Side-chain swaps in a minibinder against a Fictibacillus DUF1722 protein

The target was a DUF1722 domain-containing protein from Fictibacillus, possibly a single domain of it.

Target sequence: MVPRKKAEKQWAQQKYEVMAKSYRYYSSIRDRFREAKEEEDYAAILEELKELEQLPYTKKGFNNMAQHLWGYFKRGATQEEKDEFFERLENCSSLPDEFDKGEPAAEHLLSYIKKTLLASHPQPYLSQSSILK

Starting 65-residue minibinder: MTLYEELIEAYEKADSLSTNELREIFKSIMSKHGEEISKYSQTPVDDMDKSEARIAILMLILALE

Computed backbone of the complex, before any changes:
């Protein structure tokens, strides 16, 4: 697979993971794709994605990411689904400023999105996202 | 042509198109197949730059495989 398509595929799968770490990293990589012209540029993006894998989530980044995911559902979701999502998001206010995937509040929200929202409102675009596994 | 085949073609020729041309082809493909882009992307198509549109098309291709 040529570096460009490999980078594009990996970004599509990891962009919400990266956003959960920091919106600044998310926007930086988005801008690098906009400016990329040569295969070396795409190879450099792949290296940056690898380095970002080592970083923890941040509470602010995770909150921003969760609200972006909600956007996929807000048109079709029931009021109950909306209330359940935002209840779980509010519980994430107790998260440490930096955390790993194992934090229960984060896992409860992600599980709700994966097991309830995606089951009732399929979003093929999100099915490739590593944050939702 | 199927939705999958049209998305593949658009993805592969994206560099030969302007940003507006790619946006219009993407909208046309989705409309032809009875699909709403808003079900698949948070960014309105008319706000996507060419790179964002090409990657959004790739995501749909992968979801259909």
């Amino acid at each position: 697979m040529v570096p460009r398509k490999k980078a594009e595929k990996q970004w599509a799968q990891q962009k919400y993971e990266v956003m959960a770490k920091s919106y600044r990293y998310y926007s930086s990589i988005r801008d690098r794709f906009r400016e990329a012209k040569e295969e070396e540029d795409y190879a450099a993006i792949l290296e940056e994605l690898k380095e970002l894998e080592q970083l923890p989530y941040t509470k602010k980044g995770f909150n921003n990411m969760a609200q972006h995911l909600w956007g996929y559902f807000k048109r079709g979701a029931t009021q109950e689904e909306k209330d359940e999502f935002f209840e779980r998001l509010e519980n994430c206010s107790s998260l440490p400023d930096e955390f790993d995937k194992g934090e229960p509040a984060a896992e409860h929200l992600l599980s709700y999105i994966k097991k309830t929202l995606l089951a009732s409102h399929p979003q093929p675009y999100l099915s490739q996202s590593s944050i939702l596994k | 042509m199927t939705l999958y085949e049209e998305l593949i073609e658009a993805y592969e020729k994206a560099d030969s198109l302007s940003t507006n041309e790619l946006r219009e082809i993407f909208k046309s493909i989705m409309s032809k197949h009875g699909e709403e882009i808003s079900k698949y992307s948070q960014t309105p198509v008319d706000d996507m730059d060419k790179s964002e549109a090409r990657i959004a098309i790739l995501m749909l291709i992968l979801a259909l495989e």

The site was mostly helical. There the target presented basic side chains (R4, K5, K9, R34, R75), the acidic E8, and aromatic rings including W11, Y16, F33, Y72 and Y125.

All structures and binding changes were computed, not measured. Each mutant was made from the best design so far, called the parent, and compared with it. Target residues are labelled as such below; all others are the binder's.

1. K39N, S41I and M59K. In the loop, K39 grazed target Y72 and Q123 and S41 had no steady partner, while M59 in helix 3 lay against target A12 and Y125. Following these swaps, predicted binding was reduced, and the starting design stayed the parent. I41 reached target Y125. K59 kept the methionine's neighbours but sat near target K15, so charge repulsion may have contributed.

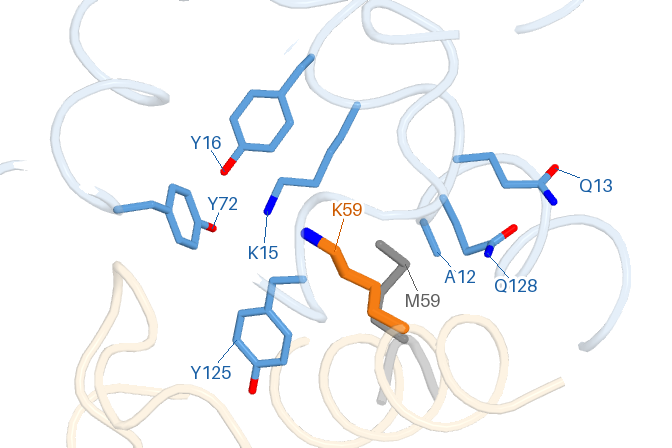
M59K, with the old side chain gray, the new one orange and target residues, including A12, K15 and Y125, blue. In every panel, a dashed line is a polar contact in that particular model; the text goes by what most predictions agree on, which may be fewer bonds.

2. D49Q, R54L and M59V. D49 formed a salt bridge with target R34, R54 formed one with target E8, and M59 touched target A12 and Y125. Following these swaps, the modelled complex was far less stable, and the mutant was discarded. It could not be placed reliably, but removing two salt bridges was a plausible cause.

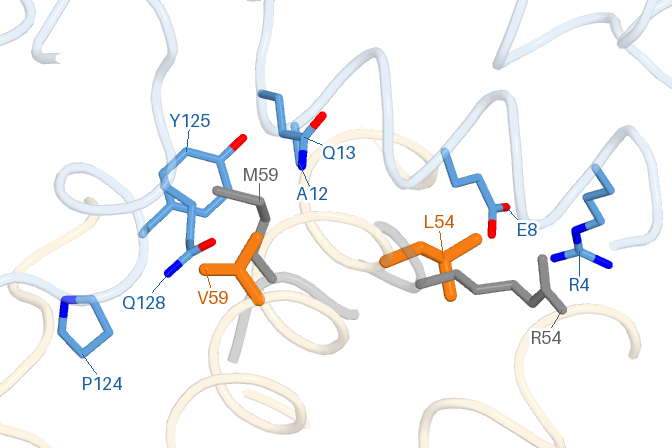
M59V and R54L, with target R4, E8, A12 and Y125.

3. S41W, Q42L, S51I and R54N. S41 had no regular contact, Q42 hydrogen-bonded to the backbone of target H68, S51 brushed target F33 and R34, and R54 paired with target E8. This mutant was a drop, predicted to bind far worse. Its pose was uncertain. Losing polar partners at 42 and 54 may have hurt, though no swap was isolated.

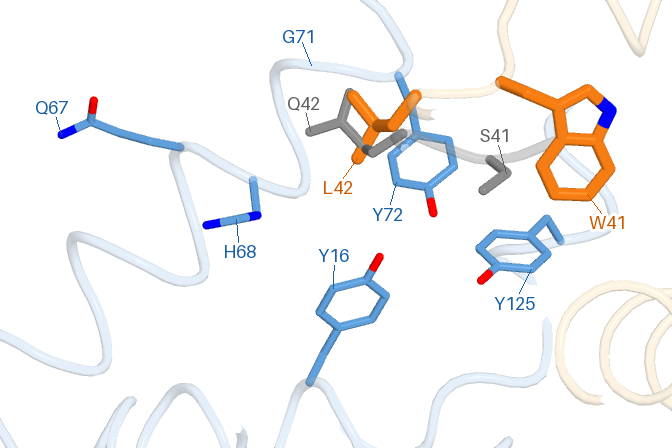
Q42L and S41W, with target H68, G71, Y72 and Y125.

4. Y40I, D49W and L58Q. Y40 skimmed target Y72, Q123 and Y125, D49 bridged to target R34, and L58 rested on target E8 and K9. Set against the parent, the mutant was a weaker predicted binder and was not kept. No dependable pose emerged. Glutamine may have suited the carbon stems of target E8 and K9 less well than leucine.

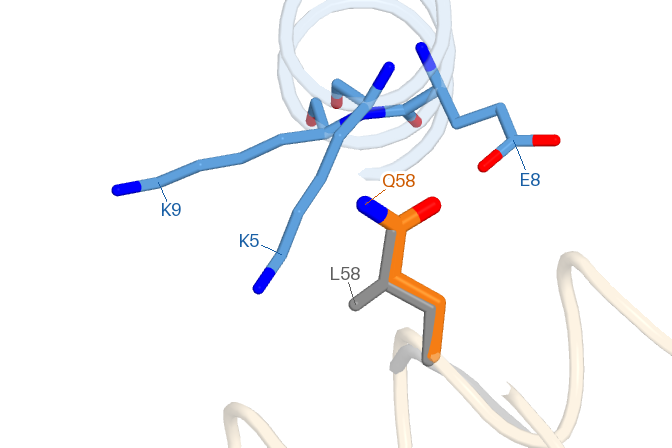
L58Q laid onto the parent's pose, with target K5, E8 and K9.

5. K39D, Q42G and L62A. K39 had only glancing contacts, Q42 engaged target H68, G71 and Y72, and L62 leaned on target K9 and Q128. Given these swaps, the binder was expected to bind far worse, so the parent stood. The new contacts were unresolved, but trimming two interface side chains probably cost packing.

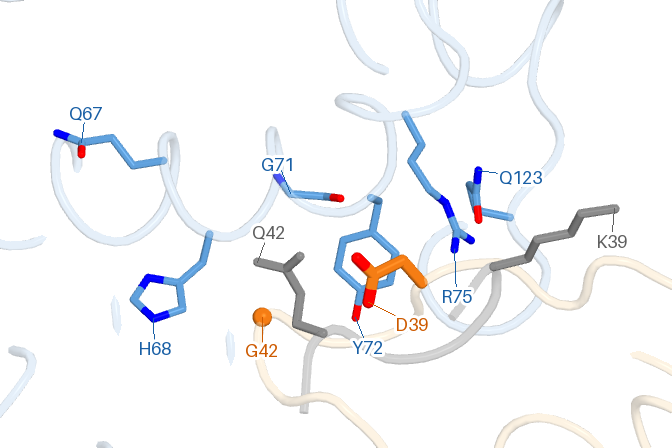
Q42G and K39D, with target H68, Y72, R75 and Q123.

6. Q42E. The glutamine bonded to the backbone of target H68 and lay over target G71 and Y72. Following the swap, predicted binding was enhanced, and the mutant became the parent. E42 hydrogen-bonded to target Y16 and made a backbone hydrogen bond with target Y72, while S38 gained a bond to target Q123. A carboxylate is a good acceptor for a tyrosine hydroxyl, which may explain the gain.

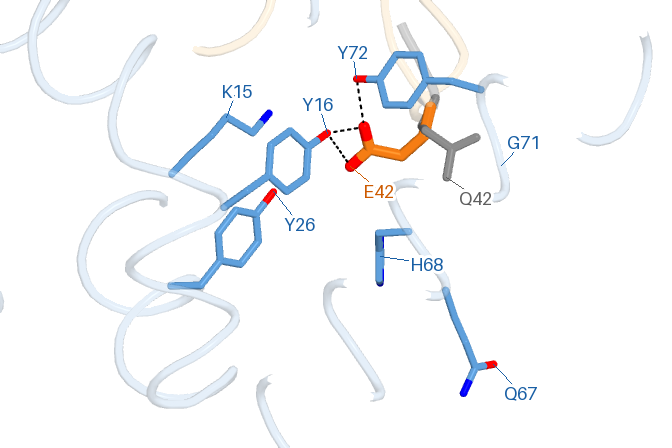
Q42E, with target K15, Y16, H68 and Y72.

7. K39N, D49A and M59A. K39 now had no steady contact, D49 paired with target R34, and M59 covered target A12 and Y125. Following these swaps, the modelled complex was more stable, and all three were carried forward. A49 still touched target R34, and A59 target Y125. E52 took over the bridge to target R34, E36 formed one with target R75, and S38 moved its hydrogen bond from target Q123 to target R75. Smaller side chains perhaps let the binder seat better.

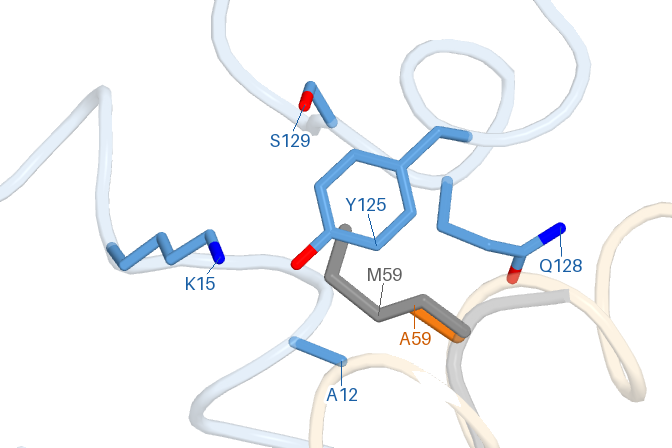
M59A, with target A12, Y125 and Q128.

8. D15E. This helix 1 aspartate formed a salt bridge with target R4. The mutant was a drop, computed to bind far worse. E15 kept the bridge and R54 added packing against target E8, so the contacts did not explain the loss.

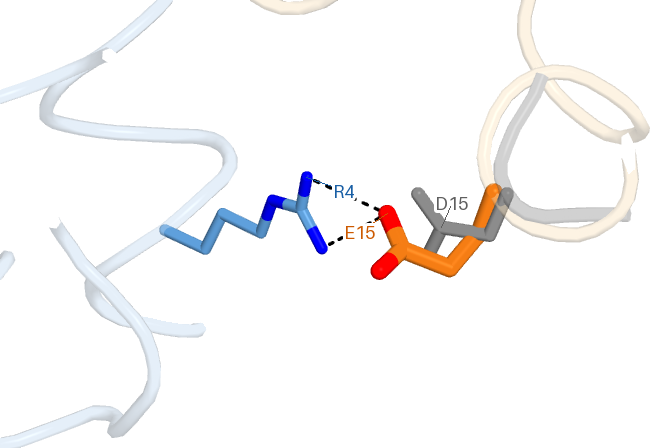
D15E, with target R4.

9. S51R, R54D, A56W and L62Q. S51 sat against target F33, R54 bridged to target E8, A56 had no regular partner, and L62 met target K9 and Q128. Set against the parent, the mutant was a far weaker predicted binder and was rejected. Its placement was unreliable. On the parent's geometry, D54 would face target E8 and R51 would lie near target R34, both likely repulsive pairings.

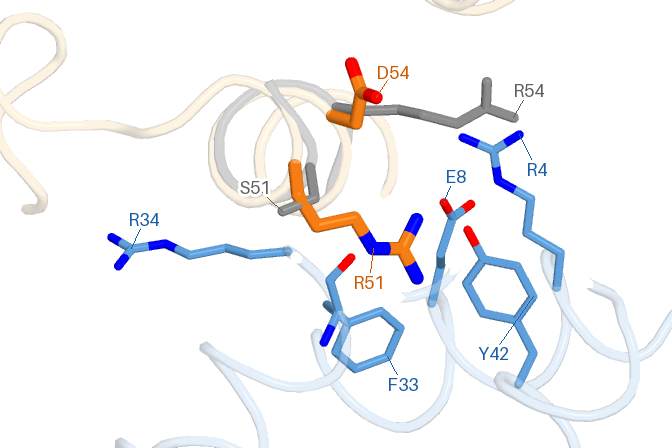
S51R and R54D laid onto the parent's pose, with target R4, E8, F33 and R34.

10. A59M. The alanine rested against target Y125. Given its methionine back, the binder was expected to bind far worse, so A59 stayed. M59 touched more of the target (A12, Y125 and Q128), but the bridge from E36 to target R75 disappeared. This lone swap showed a preference for alanine over methionine, perhaps because bulk here disturbed the fit elsewhere.

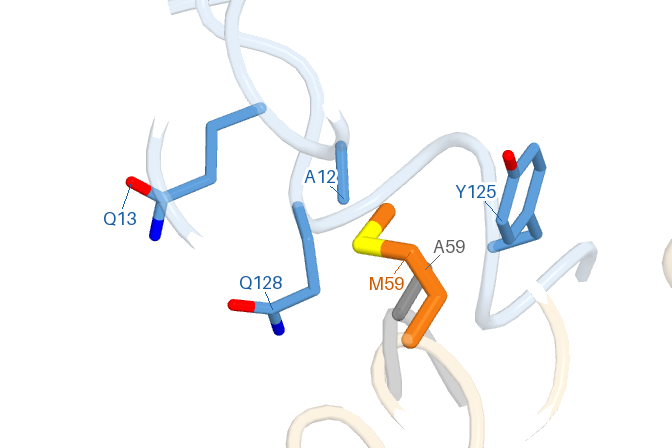
A59M, with target A12, Y125 and Q128.

11. E36N, E42Q and L58V. E36 paired with target R75, E42 bonded to target Y16, and L58 lay on target E8 and K9. Following these swaps, predicted binding was reduced, and the parent was retained. N36 had no steady partner, Q42 shifted to target G71 and Y72, and V58 kept only target K9. Undoing the favorable Q42E was a likely contributor.

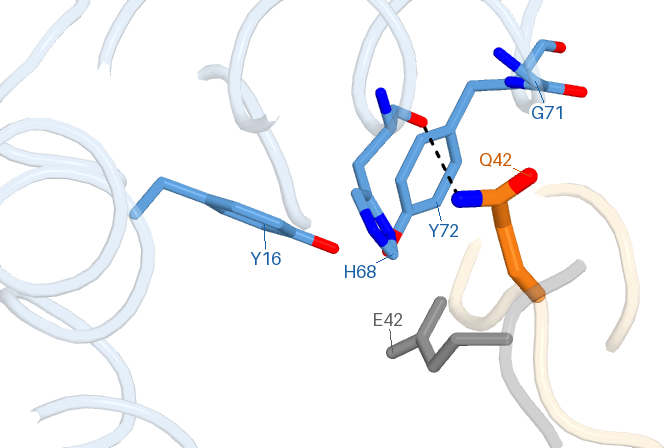
E42Q, with the parent laid onto the new pose beside target Y16, H68, G71 and Y72.

12. E36Q. The glutamate formed a salt bridge with target R75. Following the swap, the modelled complex was about equally stable, and the parent was unchanged. Q36 made no lasting contact, so the bridge seemed dispensable, and its loss was probably not the main problem in mutants 10 and 11.

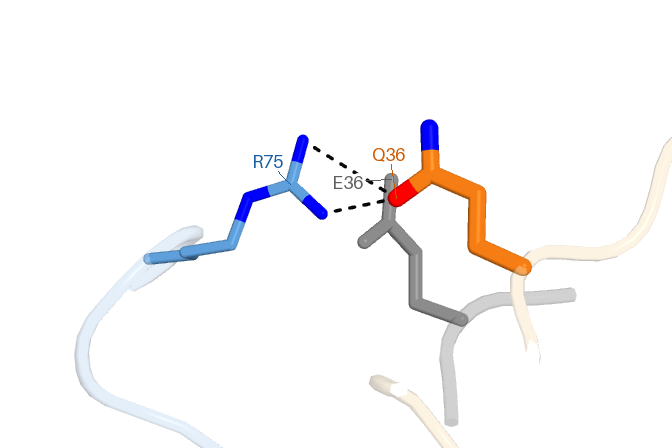
E36Q, with target R75.

13. N39D, A59M and L62D. N39 brushed target Y72 and R75, A59 touched target Y125, and L62 met target K9 and Q128. This mutant was a drop, predicted to bind far worse. D62 gained a salt bridge to target K9, but I55 lost its contact with target W11. A59M had been very costly alone and could account for much of the result.

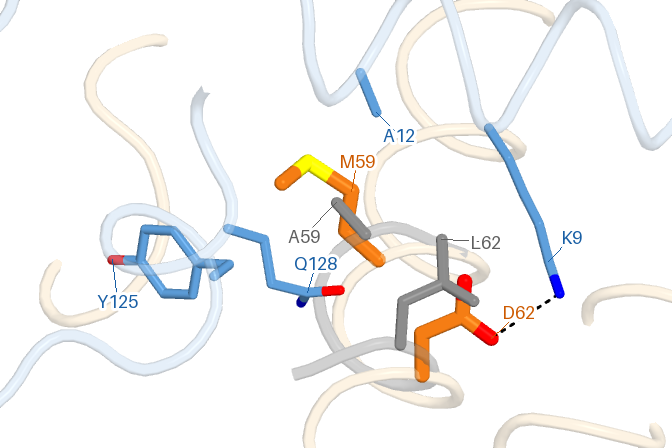
A59M and L62D, with target K9, A12, Y125 and Q128.

14. E35I. This loop glutamate had no steady contact with the target. Set against the parent, the mutant was a stronger predicted binder and replaced it. I35 found no regular partner either, and S38 lost its bond to target R75, so the contacts left the gain unexplained.

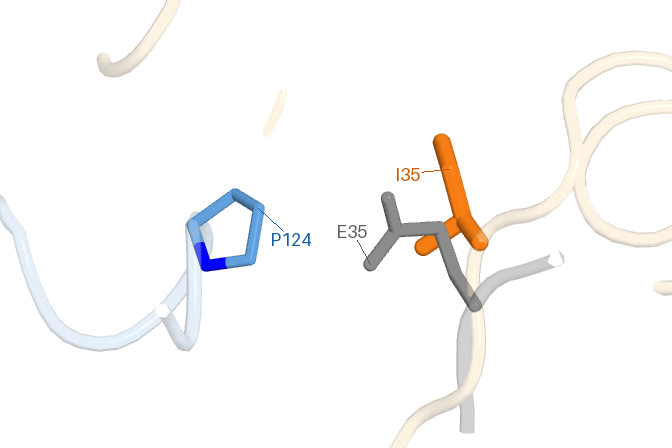
E35I, with target P124.

15. N20K, E36D, L58V and L60F. N20 in helix 2 made no lasting contact, E36 bridged to target R75, L58 lay on target E8 and K9, and L60 on target P124 and Y125. Given these swaps, the binder was expected to bind better, and all four were adopted. V58 and F60 kept the same neighbours, while K20 and D36 had no steady ones. The loop contacts rearranged: N39 met target Y72, Y40 bonded to target K15, and E42 left target Y16. Phenylalanine may have suited the proline and tyrosine rings, though its share was not isolated.

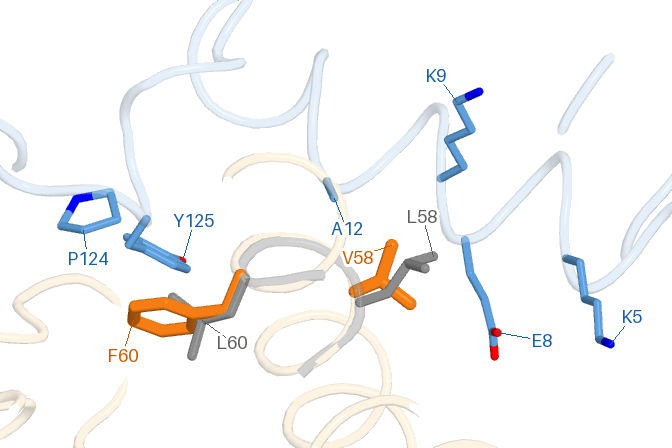
L58V and L60F, with target E8, K9, P124 and Y125.

16. V58A. The valine nestled against target E8 and K9. Following the swap, predicted binding was greatly reduced, and V58 stayed. A58 only grazed target K9, and Y40 lost its bond to target K15, although E12 gained a bridge to target K5. Alanine was probably too short to fill this space.

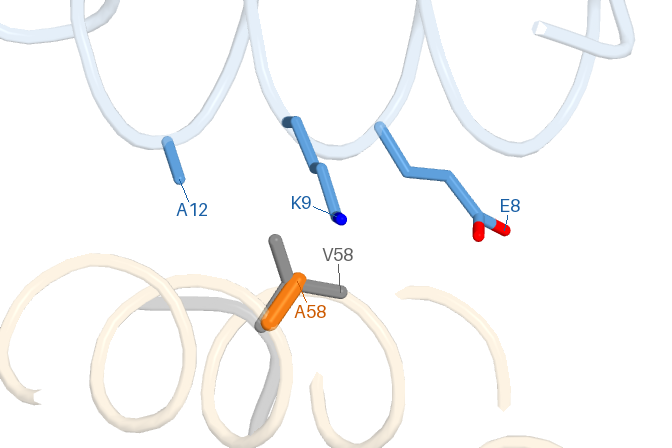
V58A, with target E8, K9 and A12.

17. S41V. The serine now hydrogen-bonded to the backbone of target H68 and lay against target G71 and Y72. Following the swap, the modelled complex was less stable, and the mutant was set aside. V41 only skimmed target Y72, and E42 regained target Y16 while leaving target K15 and Y26. Losing the hydroxyl's bond probably mattered in this version of the loop.

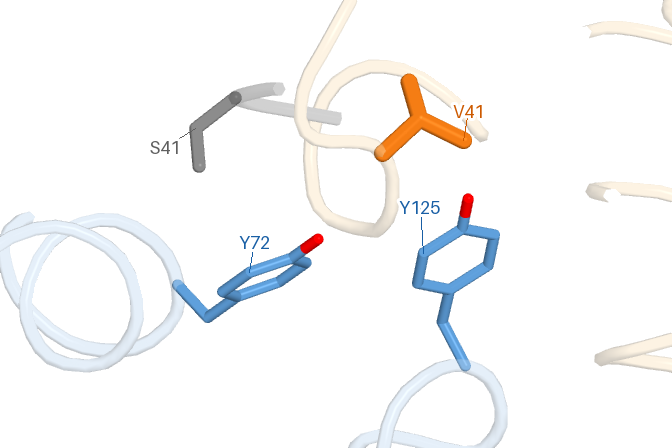
S41V, with the parent laid onto the new pose beside target Y72 and Y125.

18. S38D, S41V and K50E. S38 lightly touched target R75, S41 engaged target H68, G71 and Y72, and K50 had no regular partner. This mutant was a keeper, predicted to bind better. The new side chains made little contact, but E12 bridged to target K5, and N39 and Y40 engaged target Q123 while giving up target Y72 and K15, respectively. Since S41V alone had hurt, S38D, K50E or both presumably compensated, perhaps through longer-range attraction to the basic site.

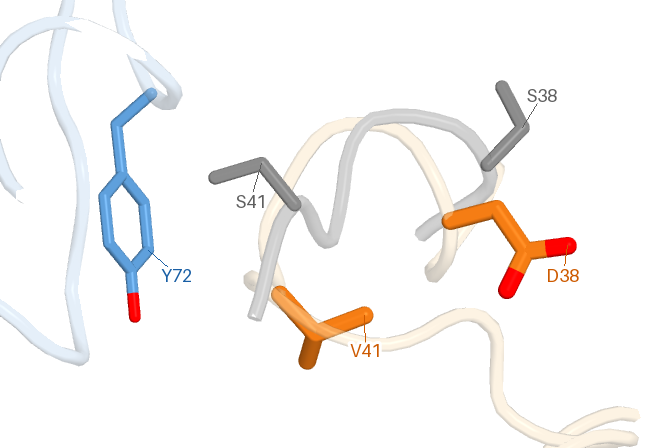
S41V and S38D, with the parent laid onto the new pose beside target Y72.

Mutant 18 was the best design overall, with a confidently modelled interface and far better predicted binding than the start. It carried N20K, E35I, E36D, S38D, K39N, S41V, Q42E, D49A, K50E, L58V, M59A and L60F.

Final sequence: MTLYEELIEAYEKADSLSTKELREIFKSIMSKHGIDIDNYVETPVDDMAESEARIAIVAFILALE

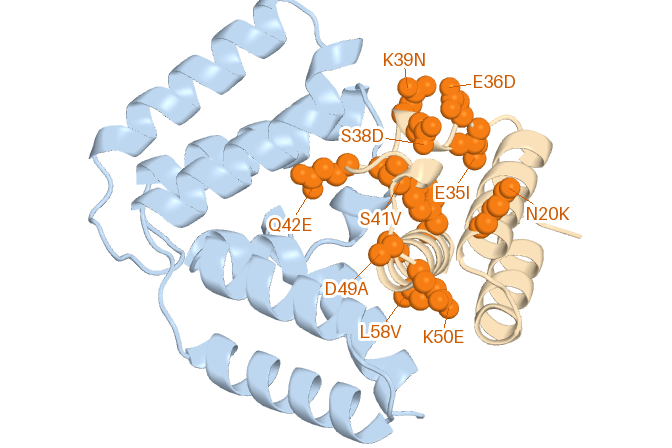
The whole final complex, with the target pale blue, the binder pale orange and side chains that differ from the start as orange spheres.

The predictions favored a nonpolar, closely sized face on helix 3. I55 lay against target E8, W11, A12 and F33, F60 and A63 against target P124, and L62 against target K9, Q13 and Q128. Single swaps favored alanine over methionine at 59 but valine over alanine at 58. Around this face, charges complemented the target's: D15 with target R4, E12 with target K5, E52 with target R34, and R54 with target E8. In the loop, the models favored glutamate at 42, near target Y16 and H68, and isoleucine at 35, while N39 bonded to target R75 and Q123.

The predictions argued against lengthening D15 or swapping S41 for valine on its own. Every mutant that replaced R54 or L62 also fared far worse, though always alongside other swaps. Added negative charge appeared useful at the rim of this basic site, but mutants placing it at 39, 54 or 62 were disfavored.